Fitting a nanobody to a ferritin-like protein

A surface that mixes oily and charged side chains poses a chemical problem: a binder gains by covering the oily parts, but pays for any charge it buries without a partner. The target here, a DNA-binding ferritin-like protein from Bacilli, offers such a surface, with helices of mixed character beside a strongly acidic tail.

The target sequence: MSELTIDEQYAAELKQSDIDHHVPTAGAMTNHILSNLMVAYVKLTQVKWYVKGPQSLALRTAYQRLLDQNVRQFAELGELLLDENQKPSSTTAELTKYSMLEENGAFKYQSADELVAATIKDFDTENLFVDRAIKLAEKETRPALAAWLVAYRGSNNRNIRELQAYLGNDARTGLEEEDEDDND

The starting binder, a 125-residue nanobody: EVQLVESGGGVVQPGGSLRLSCAASGFISRYHILYWYRQAAGIERELIAYILGGSTKKYVDSVKGRFTISRDNSENTMYLQMNSLRAEDTGLYYCARKRFGPGPSFGDEEYIEHWGQGTLVTVSS

In silico complex, binder last:
Amino acid sequence: MSELTIDEQYAAELKQSDIDHHVPTAGAMTNHILSNLMVAYVKLTQVKWYVKGPQSLALRTAYQRLLDQNVRQFAELGELLLDENQKPSSTTAELTKYSMLEENGAFKYQSADELVAATIKDFDTENLFVDRAIKLAEKETRPALAAWLVAYRGSNNRNIRELQAYLGNDARTGLEEEDEDDND
Amino acid sequence: EVQLVESGGGVVQPGGSLRLSCAASGFISRYHILYWYRQAAGIERELIAYILGGSTKKYVDSVKGRFTISRDNSENTMYLQMNSLRAEDTGLYYCARKRFGPGPSFGDEEYIEHWGQGTLVTVSS
Repeated sequence: MSELTIDEQYAAELKQSDIDHHVPTAGAMTNHILSNLMVAYVKLTQVKWYVKGPQSLALRTAYQRLLDQNVRQFAELGELLLDENQKPSSTTAELTKYSMLEENGAFKYQSADELVAATIKDFDTENLFVDRAIKLAEKETRPALAAWLVAYRGSNNRNIRELQAYLGNDARTGLEEEDEDDND
Repeated sequence: EVQLVESGGGVVQPGGSLRLSCAASGFISRYHILYWYRQAAGIERELIAYILGGSTKKYVDSVKGRFTISRDNSENTMYLQMNSLRAEDTGLYYCARKRFGPGPSFGDEEYIEHWGQGTLVTVSS
């Protein structure tokens, strides 16, 4: 028998990944979360670098904490996917492909409040992915993945509440109601 | 069964505005992706915008800055505000929806669960 070349092995992985991302599996949904974490790193960095105004030093400090958290979460989740016998996306092209978060170089010119509000919305968007991933992990009997995702859901909510407080808001101000999924 | 009904289409001069509505007969939640597609005569239907949750919005480049998608889940309704209309915006505009899940792109028509009938927009020069 012939062994697959590294290019053939990668081509087979990409084909399987495309198939998996058309099926509601915990692994595929979690890979979207991993992808969002990578893009969020860049977006959080943009805010830290470019935020202006009287609160800029405080925001820079807060965003450094968010970046440190993001790096740990990305690394932990990548390992957890491997532990679950999944193949996390491992190139910037793949991670960008599976991310839902919007990037725009022009966003750096927004006000501090607009940038913070956008960060809140990104965390809330991530929670849509997390809620689906938790249900899929439970359905597939993946308790370690589900537990991590539940803790991550809480981490996102804490970040939302703290950033909303910067804006003078309650935790859910301007965010969509957290409806029950009607098909699960 | 969920049905989607578009309204608000019509005839408008270049530079004008229209607001399209898409009313769903069933429940819409933050876990649904809602879409606007359009189809000009002799051309394949194209995705022009989608919205996930209340704030995650994407637009094709040709409409970015001119069109705004929004949704009101309590009314089971989605909207498309179209400003600065051009002749090339002429076509049949469809709303569509899919339950949120994994996907290689969010505009893949194969996985759309429900389609509307379409509403005609004509931009006459």

All structures and binding changes here are computed predictions, not laboratory measurements. Numbering runs sequentially along each chain and follows no antibody scheme. At each step a script makes replacements in the best design so far, called the parent sequence. They fall in the binder's recognition loops, CDR1, CDR2 and CDR3.

1. K98N, R99K and F106P alter CDR3. Binder K98 has no lasting contact, R99 lies against target N183 near R132, and F106 covers target M100 and F129. The probable effect is a large impairment, so the parent sequence stays. No reliable bound arrangement emerges, leaving no new contacts to explain the loss.

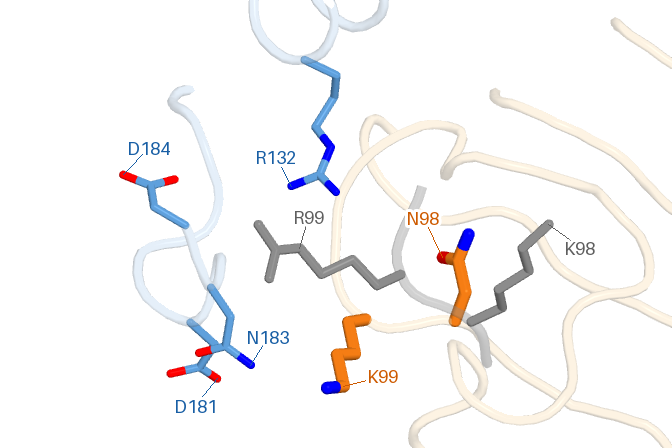
Binder R99K and K98N near target R132, D181, N183 and D184, with old side chains gray, new ones orange and target residues blue. Here and below, any dashes link polar atoms that lie close in one sampled model; the description keeps to bonds found in a majority of the models.

2. F100L, P104G and Y111F also fall in CDR3. Binder F100 rests on target M29, L128 and F129, P104 on target H21, and Y111 on target H22. Should the binder carry these replacements, its affinity is expected to rise, and all three enter the parent sequence. L100 keeps the hydrophobic contacts and a backbone hydrogen bond to target R132, and now also presses against that arginine. G104 only brushes the surface, while F111 moves to target H21. Leucine may fit the patch better than a rigid ring, but the credit cannot be divided.

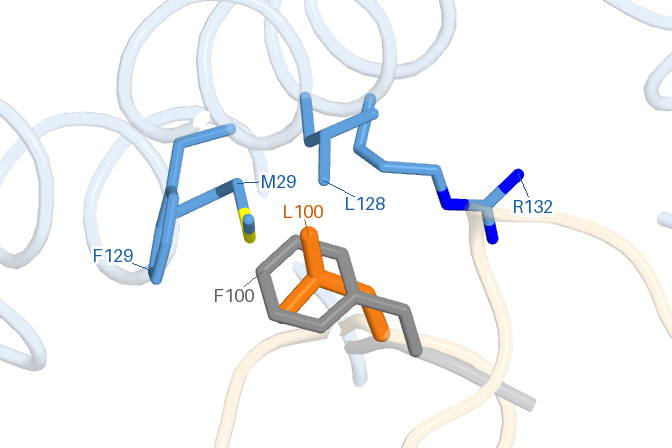
Binder F100L among target M29, L128, F129 and R132.

3. S29D, L52V and T56G span CDR1 and CDR2. Binder S29 has no steady partner, L52 meets target M100, L128 and F129, and T56 touches target M100 and hydrogen-bonds to T125. With these in place, the binder roughly matches the parent sequence in predicted binding, and they are not kept. V52 reaches only target M100, and D29 and G56 make little contact. New hydrogen bonds from binder S55 to target K121, D122 and T125 may offset the lost packing.

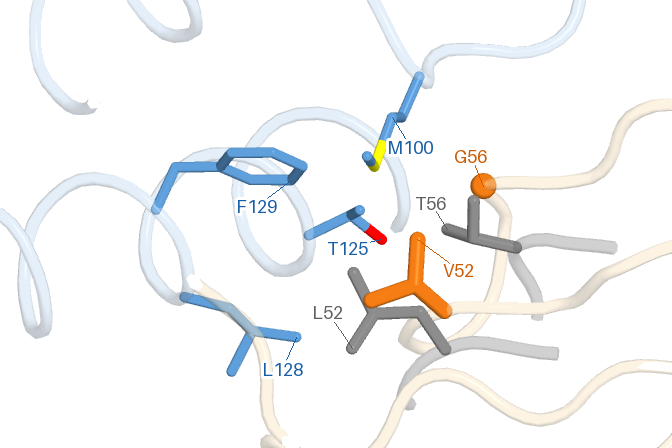
Binder L52V and T56G beside target M100, T125, L128 and F129.

4. Y31L, G53P and R99S change every loop. Binder Y31 hydrogen-bonds to target D131 and contacts L128, R132 and D181. Binder G53 grazes the surface, and R99 forms a salt bridge with target D181. According to the prediction, the set makes the binder far worse at holding the target, and it is dropped. The binder cannot be placed with confidence, so the removal of polar partners is only a possible cause.

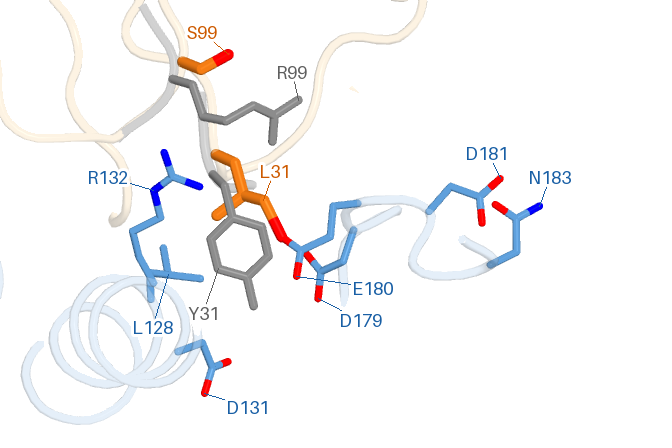
Binder Y31L and R99S near target L128, D131, R132, D181 and N183.

5. G104P, E110D and F111Y face a group of target histidines. Binder G104 skims them, E110 hydrogen-bonds to target H22, and F111 leans on target H21. The computed call is essentially unchanged binding, so the parent sequence stands. The shorter D110 loses its contact, while Y111 gains a hydrogen bond to target H22 and P104 meets target H21. One bond plausibly substitutes for the other.

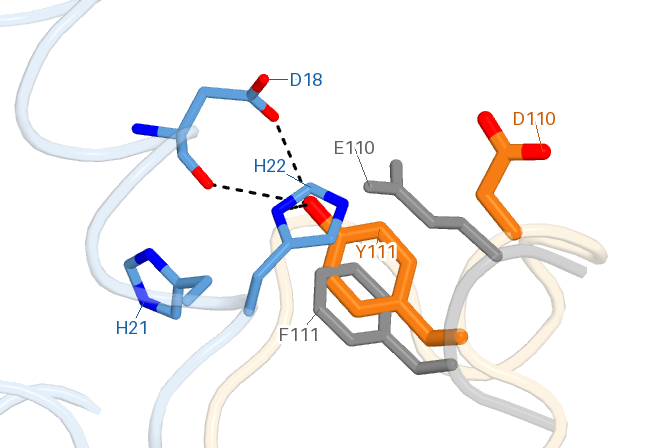
Binder F111Y and E110D beside target D18, H21 and H22.

6. R30Y, Y31F and P102G involve CDR1 and CDR3. Binder R30 forms salt bridges with target D124 and E176, Y31 bonds to target D131, and P102 nestles against target P24, A28, M29 and L136. As a result of these replacements, predicted affinity decreases sharply, and they are discarded. The binder shifts: Y30 retains only target L128, F31 touches target D131 without bonding, and G102 makes scant contact. Lost polar pairing and a looser CDR3 could both contribute.

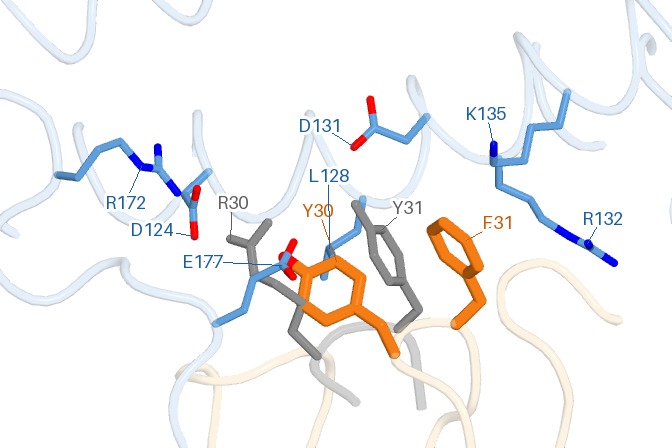
Binder R30Y and Y31F near target D124, L128, D131, R132 and K135.

7. Y31W, G53V and T56L add bulk. Binder Y31 and T56 hydrogen-bond to target D131 and T125 respectively, while G53 hardly reaches target L128. The result is a probable impairment, and the parent sequence stays. W31 bonds to the backbone of target L128 instead, V53 meets that same leucine, and L56 keeps its packing without a hydrogen bond. Binder R30 also loses its bridge to target E176. Added hydrophobic surface apparently fails to repay these polar losses.

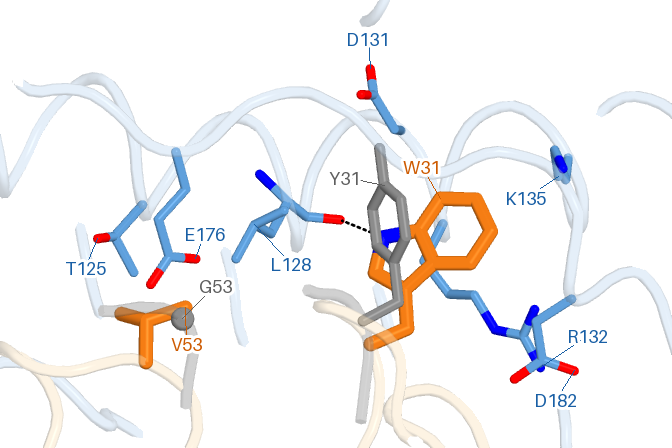
Binder Y31W and G53V near target T125, L128, D131, R132 and K135.

8. F27H, I28N and K57N sit in CDR1 and CDR2. Binder F27 brushes target D179, I28 has no regular partner, and K57 brushes target E102. Should the binder carry them, its modelled affinity holds about steady, and they are not adopted. The new side chains remain similarly detached, which probably explains the indifference.

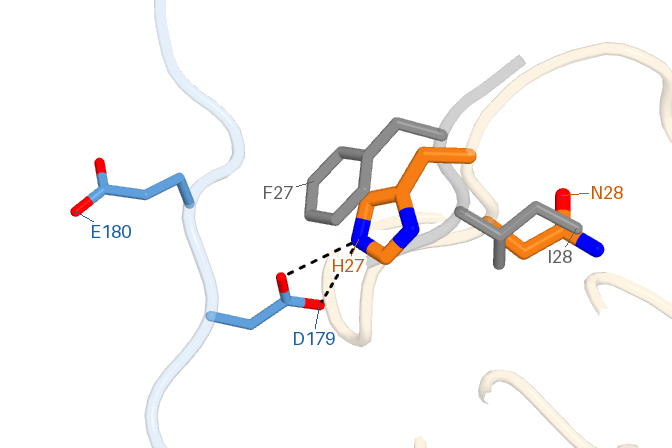
Binder F27H and I28N near target D179 and E180.

9. T56S comes with two reversions, L100F and F111Y. Binder T56 contacts target M100 and T125, L100 sits among target M29, L128, F129 and R132, and F111 touches target H21. With these in place, the binder is predicted to underperform the parent sequence, which is retained. S56 bonds to the backbone of target M100, Y111 moves to target H22, and F100 lacks the backbone bond to target R132. The ring may fit less comfortably, although it allows that bond in the starting design.

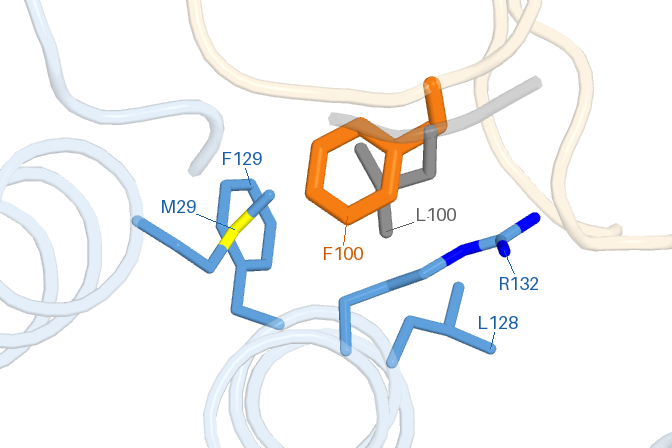
Binder L100F among target M29, L128, F129 and R132.

10. R99H, P102D and F106L return to CDR3. Binder R99 engages target D181, N183 and D184, P102 lies on the patch around target A28, and F106 covers target H32, M100 and F129. The prediction has the binder holding the target far less well, so the set is rejected. H99 loses the tail, D102 only grazes target P24, and L106 has no lasting contact. Removing a positive charge near the acids and giving up hydrophobic packing are both likely costs.

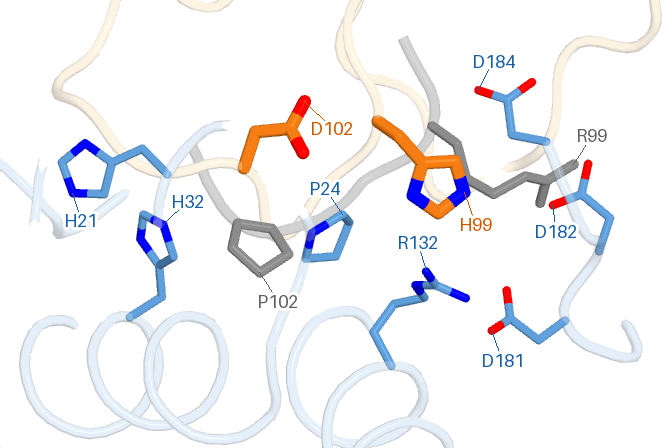
Binder R99H and P102D near target H21, P24, R132, D181 and D184.

11. F27K, R30H and Y31K rework CDR1. Binder F27 skims target D179, R30 pairs with target D124 and E176, and Y31 bonds to target D131. The computed call is greatly weakened binding, and nothing carries forward. K27 finds no partner, H30 makes contact without salt bridges, and K31 scarcely reaches target D179. Placement of positive charge seems to matter more than its amount, even beside an acidic tail.

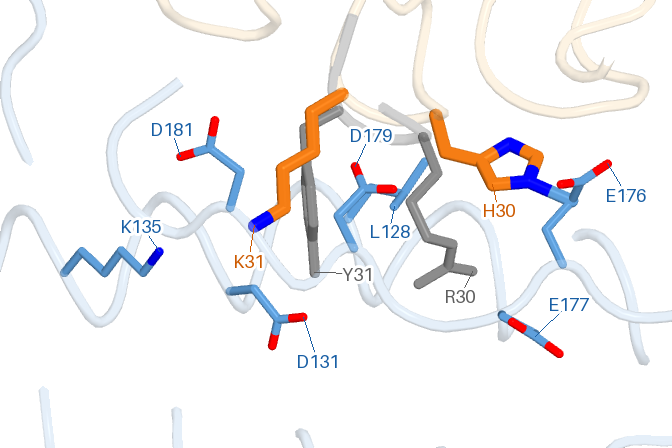
Binder R30H and Y31K near target L128, D131, E176, D179 and D181.

12. T56S, K98R and S105G span CDR2 and CDR3. Binder T56 hydrogen-bonds to target T125, K98 has no steady contact, and S105 brushes target K97. As a result of these replacements, predicted affinity increases, and all three join the parent sequence. S56 bonds to the backbone of target M100 while still touching T125, and nearby binder K58 gains contact with target E102. R98 and G105 add no contacts. The serine may help, but it also appears in the losing step 9, and the contacts do not settle which replacement matters.

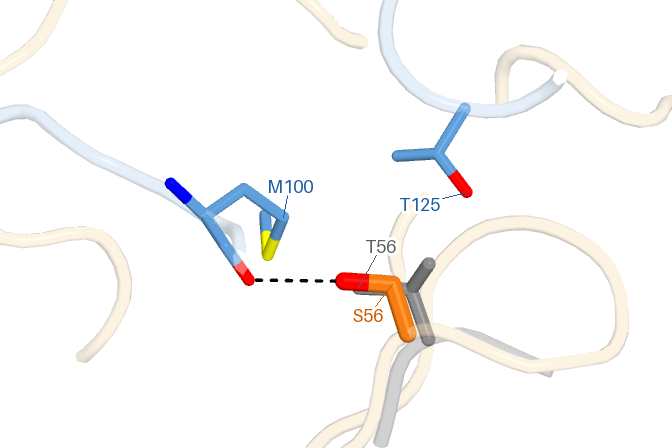
Binder T56S beside target M100 and T125.

13. F106P, E110D and F111Y lie late in CDR3. Binder F106 spreads over target H32, S99, M100 and F129, E110 bonds to target H22, and F111 contacts target H21 and H22. Impairment is the probable effect, so the parent sequence stands. P106 reaches only target M100, D110 disengages, and Y111 supplies no substitute hydrogen bond this time. Since the latter two are tolerated in step 5, losing the broad ring at 106 is the likeliest cause.

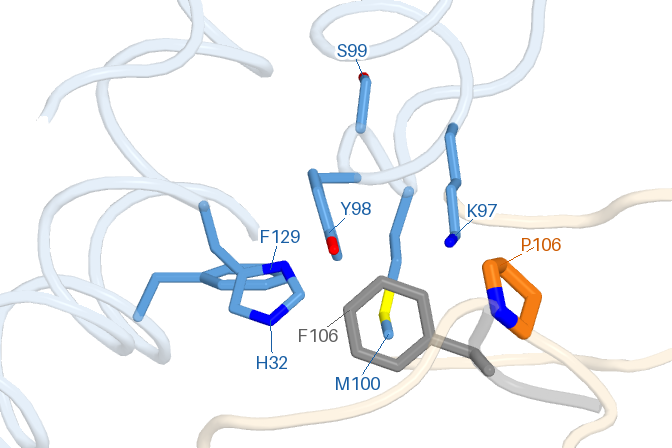
Binder F106P near target H32, S99, M100 and F129.

14. Y31F, K57T and F111Y touch each loop. Binder Y31 bonds to target D131, K57 grazes target E102, and F111 rests on target H21 and H22. Should the binder carry these, its affinity is expected to fall steeply, and they are left behind. F31 still touches target D131 but cannot hydrogen-bond to it, T57 is out of contact, and Y111 gains a bond to target D18. Positions 57 and 111 tolerate changes in steps 8 and 5, so suspicion falls on the missing hydroxyl at 31.

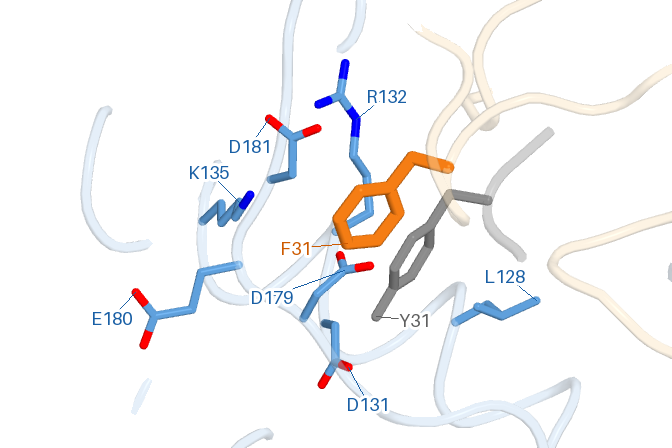
Binder Y31F near target L128, D131, R132 and D181.

15. L100F, G105S and F111Y restore starting residues. Binder L100 contacts target M29, L128, F129 and R132, G105 skims target K97, and F111 meets target H21 and H22. With these in place, the binder falls far short of the parent sequence in predicted binding, and none is kept. S105 settles against target K97 and Y111 bonds to the backbone of target H21. As in step 9, however, F100 lacks the bond to target R132, and binder Y31 loses packing against target D131. The larger ring may disturb its neighbours.

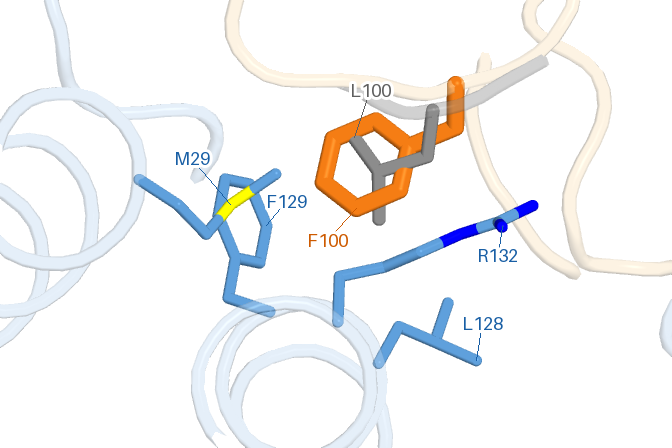
Binder L100F beside target M29, L128, F129 and R132.

16. S55G, S56V and F111Y remove hydroxyls from CDR2 and add one to CDR3. Binder S55 touches target K121, S56 bonds to the backbone of target M100, and F111 lies on target H21 and H22. According to the prediction, the binder becomes much worse at holding the target, and the set is dropped. G55 loses contact, V56 merely brushes target T125, and Y111 keeps only target H21. A weaker CDR2 hold is plausible, though step 3 suggests that a bond from position 56 is dispensable when S55 compensates.

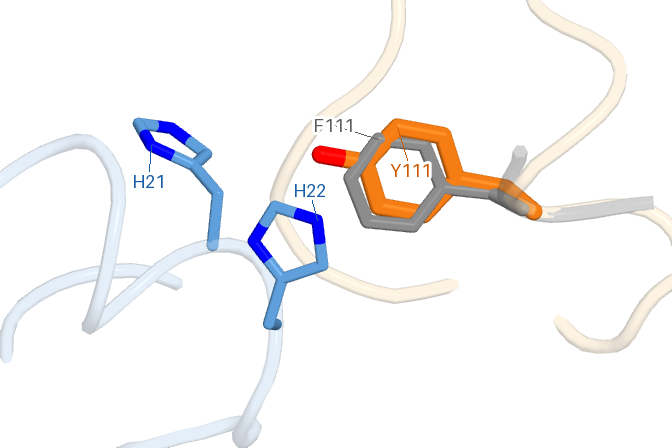
Binder F111Y beside target H21 and H22.

17. Y31H, L52N and P102L again involve every loop. Binder Y31 bonds to target D131, L52 covers target M100, L128 and F129, and P102 fits against target H21, P24, A28 and M29. The computed call is much weaker binding, leaving the parent sequence in place. The binder shifts, with H31 against target R132, N52 against target M100 alone, and L102 against target V23 and P24. The lost hydrogen bond and reduced hydrophobic cover may share the blame.

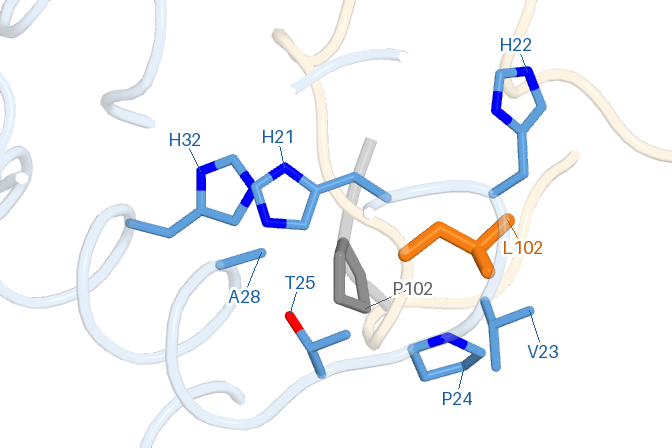
Binder P102L near target H21, V23, P24 and A28.

The best design overall comes from step 12 and carries T56S, K98R, F100L, P104G, S105G and Y111F. It is predicted to bind far better than the start, although confidence in its modelled interface is only moderate.

Its sequence: EVQLVESGGGVVQPGGSLRLSCAASGFISRYHILYWYRQAAGIERELIAYILGGSSKKYVDSVKGRFTISRDNSENTMYLQMNSLRAEDTGLYYCARRRLGPGGGFGDEEFIEHWGQGTLVTVSS

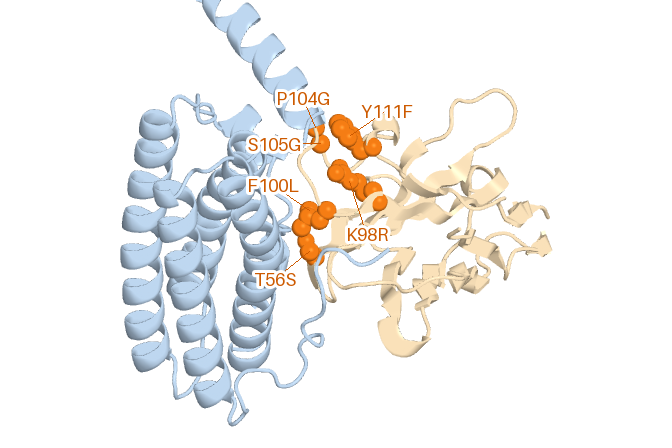
The whole final complex, with the target pale blue, the binder pale orange and side chains that differ from the start as orange spheres.

The predictions favor a binder that covers the target's hydrophobic surface with closely fitting shapes. On the binder, that means leucine at 100 and phenylalanine at 106, supported by L52, over target M29, M100, L128 and F129. Proline at binder position 102 suits the patch around target P24 and A28.

Around that centre, they favor precisely placed polar groups: binder Y31 for target D131, binder R30 for target D124, binder R99 beside the acidic tail, and small serines at binder positions 55 and 56. Binder positions 27, 28 and 57 appear more permissive.

Because replacements always come in groups, each preference is an inference. With that caution, the predictions argue against replacing binder Y31, R30 or R99, restoring a ring at 100, putting a branched hydrophobic side chain at 56, or giving up the packing of P102 and F106.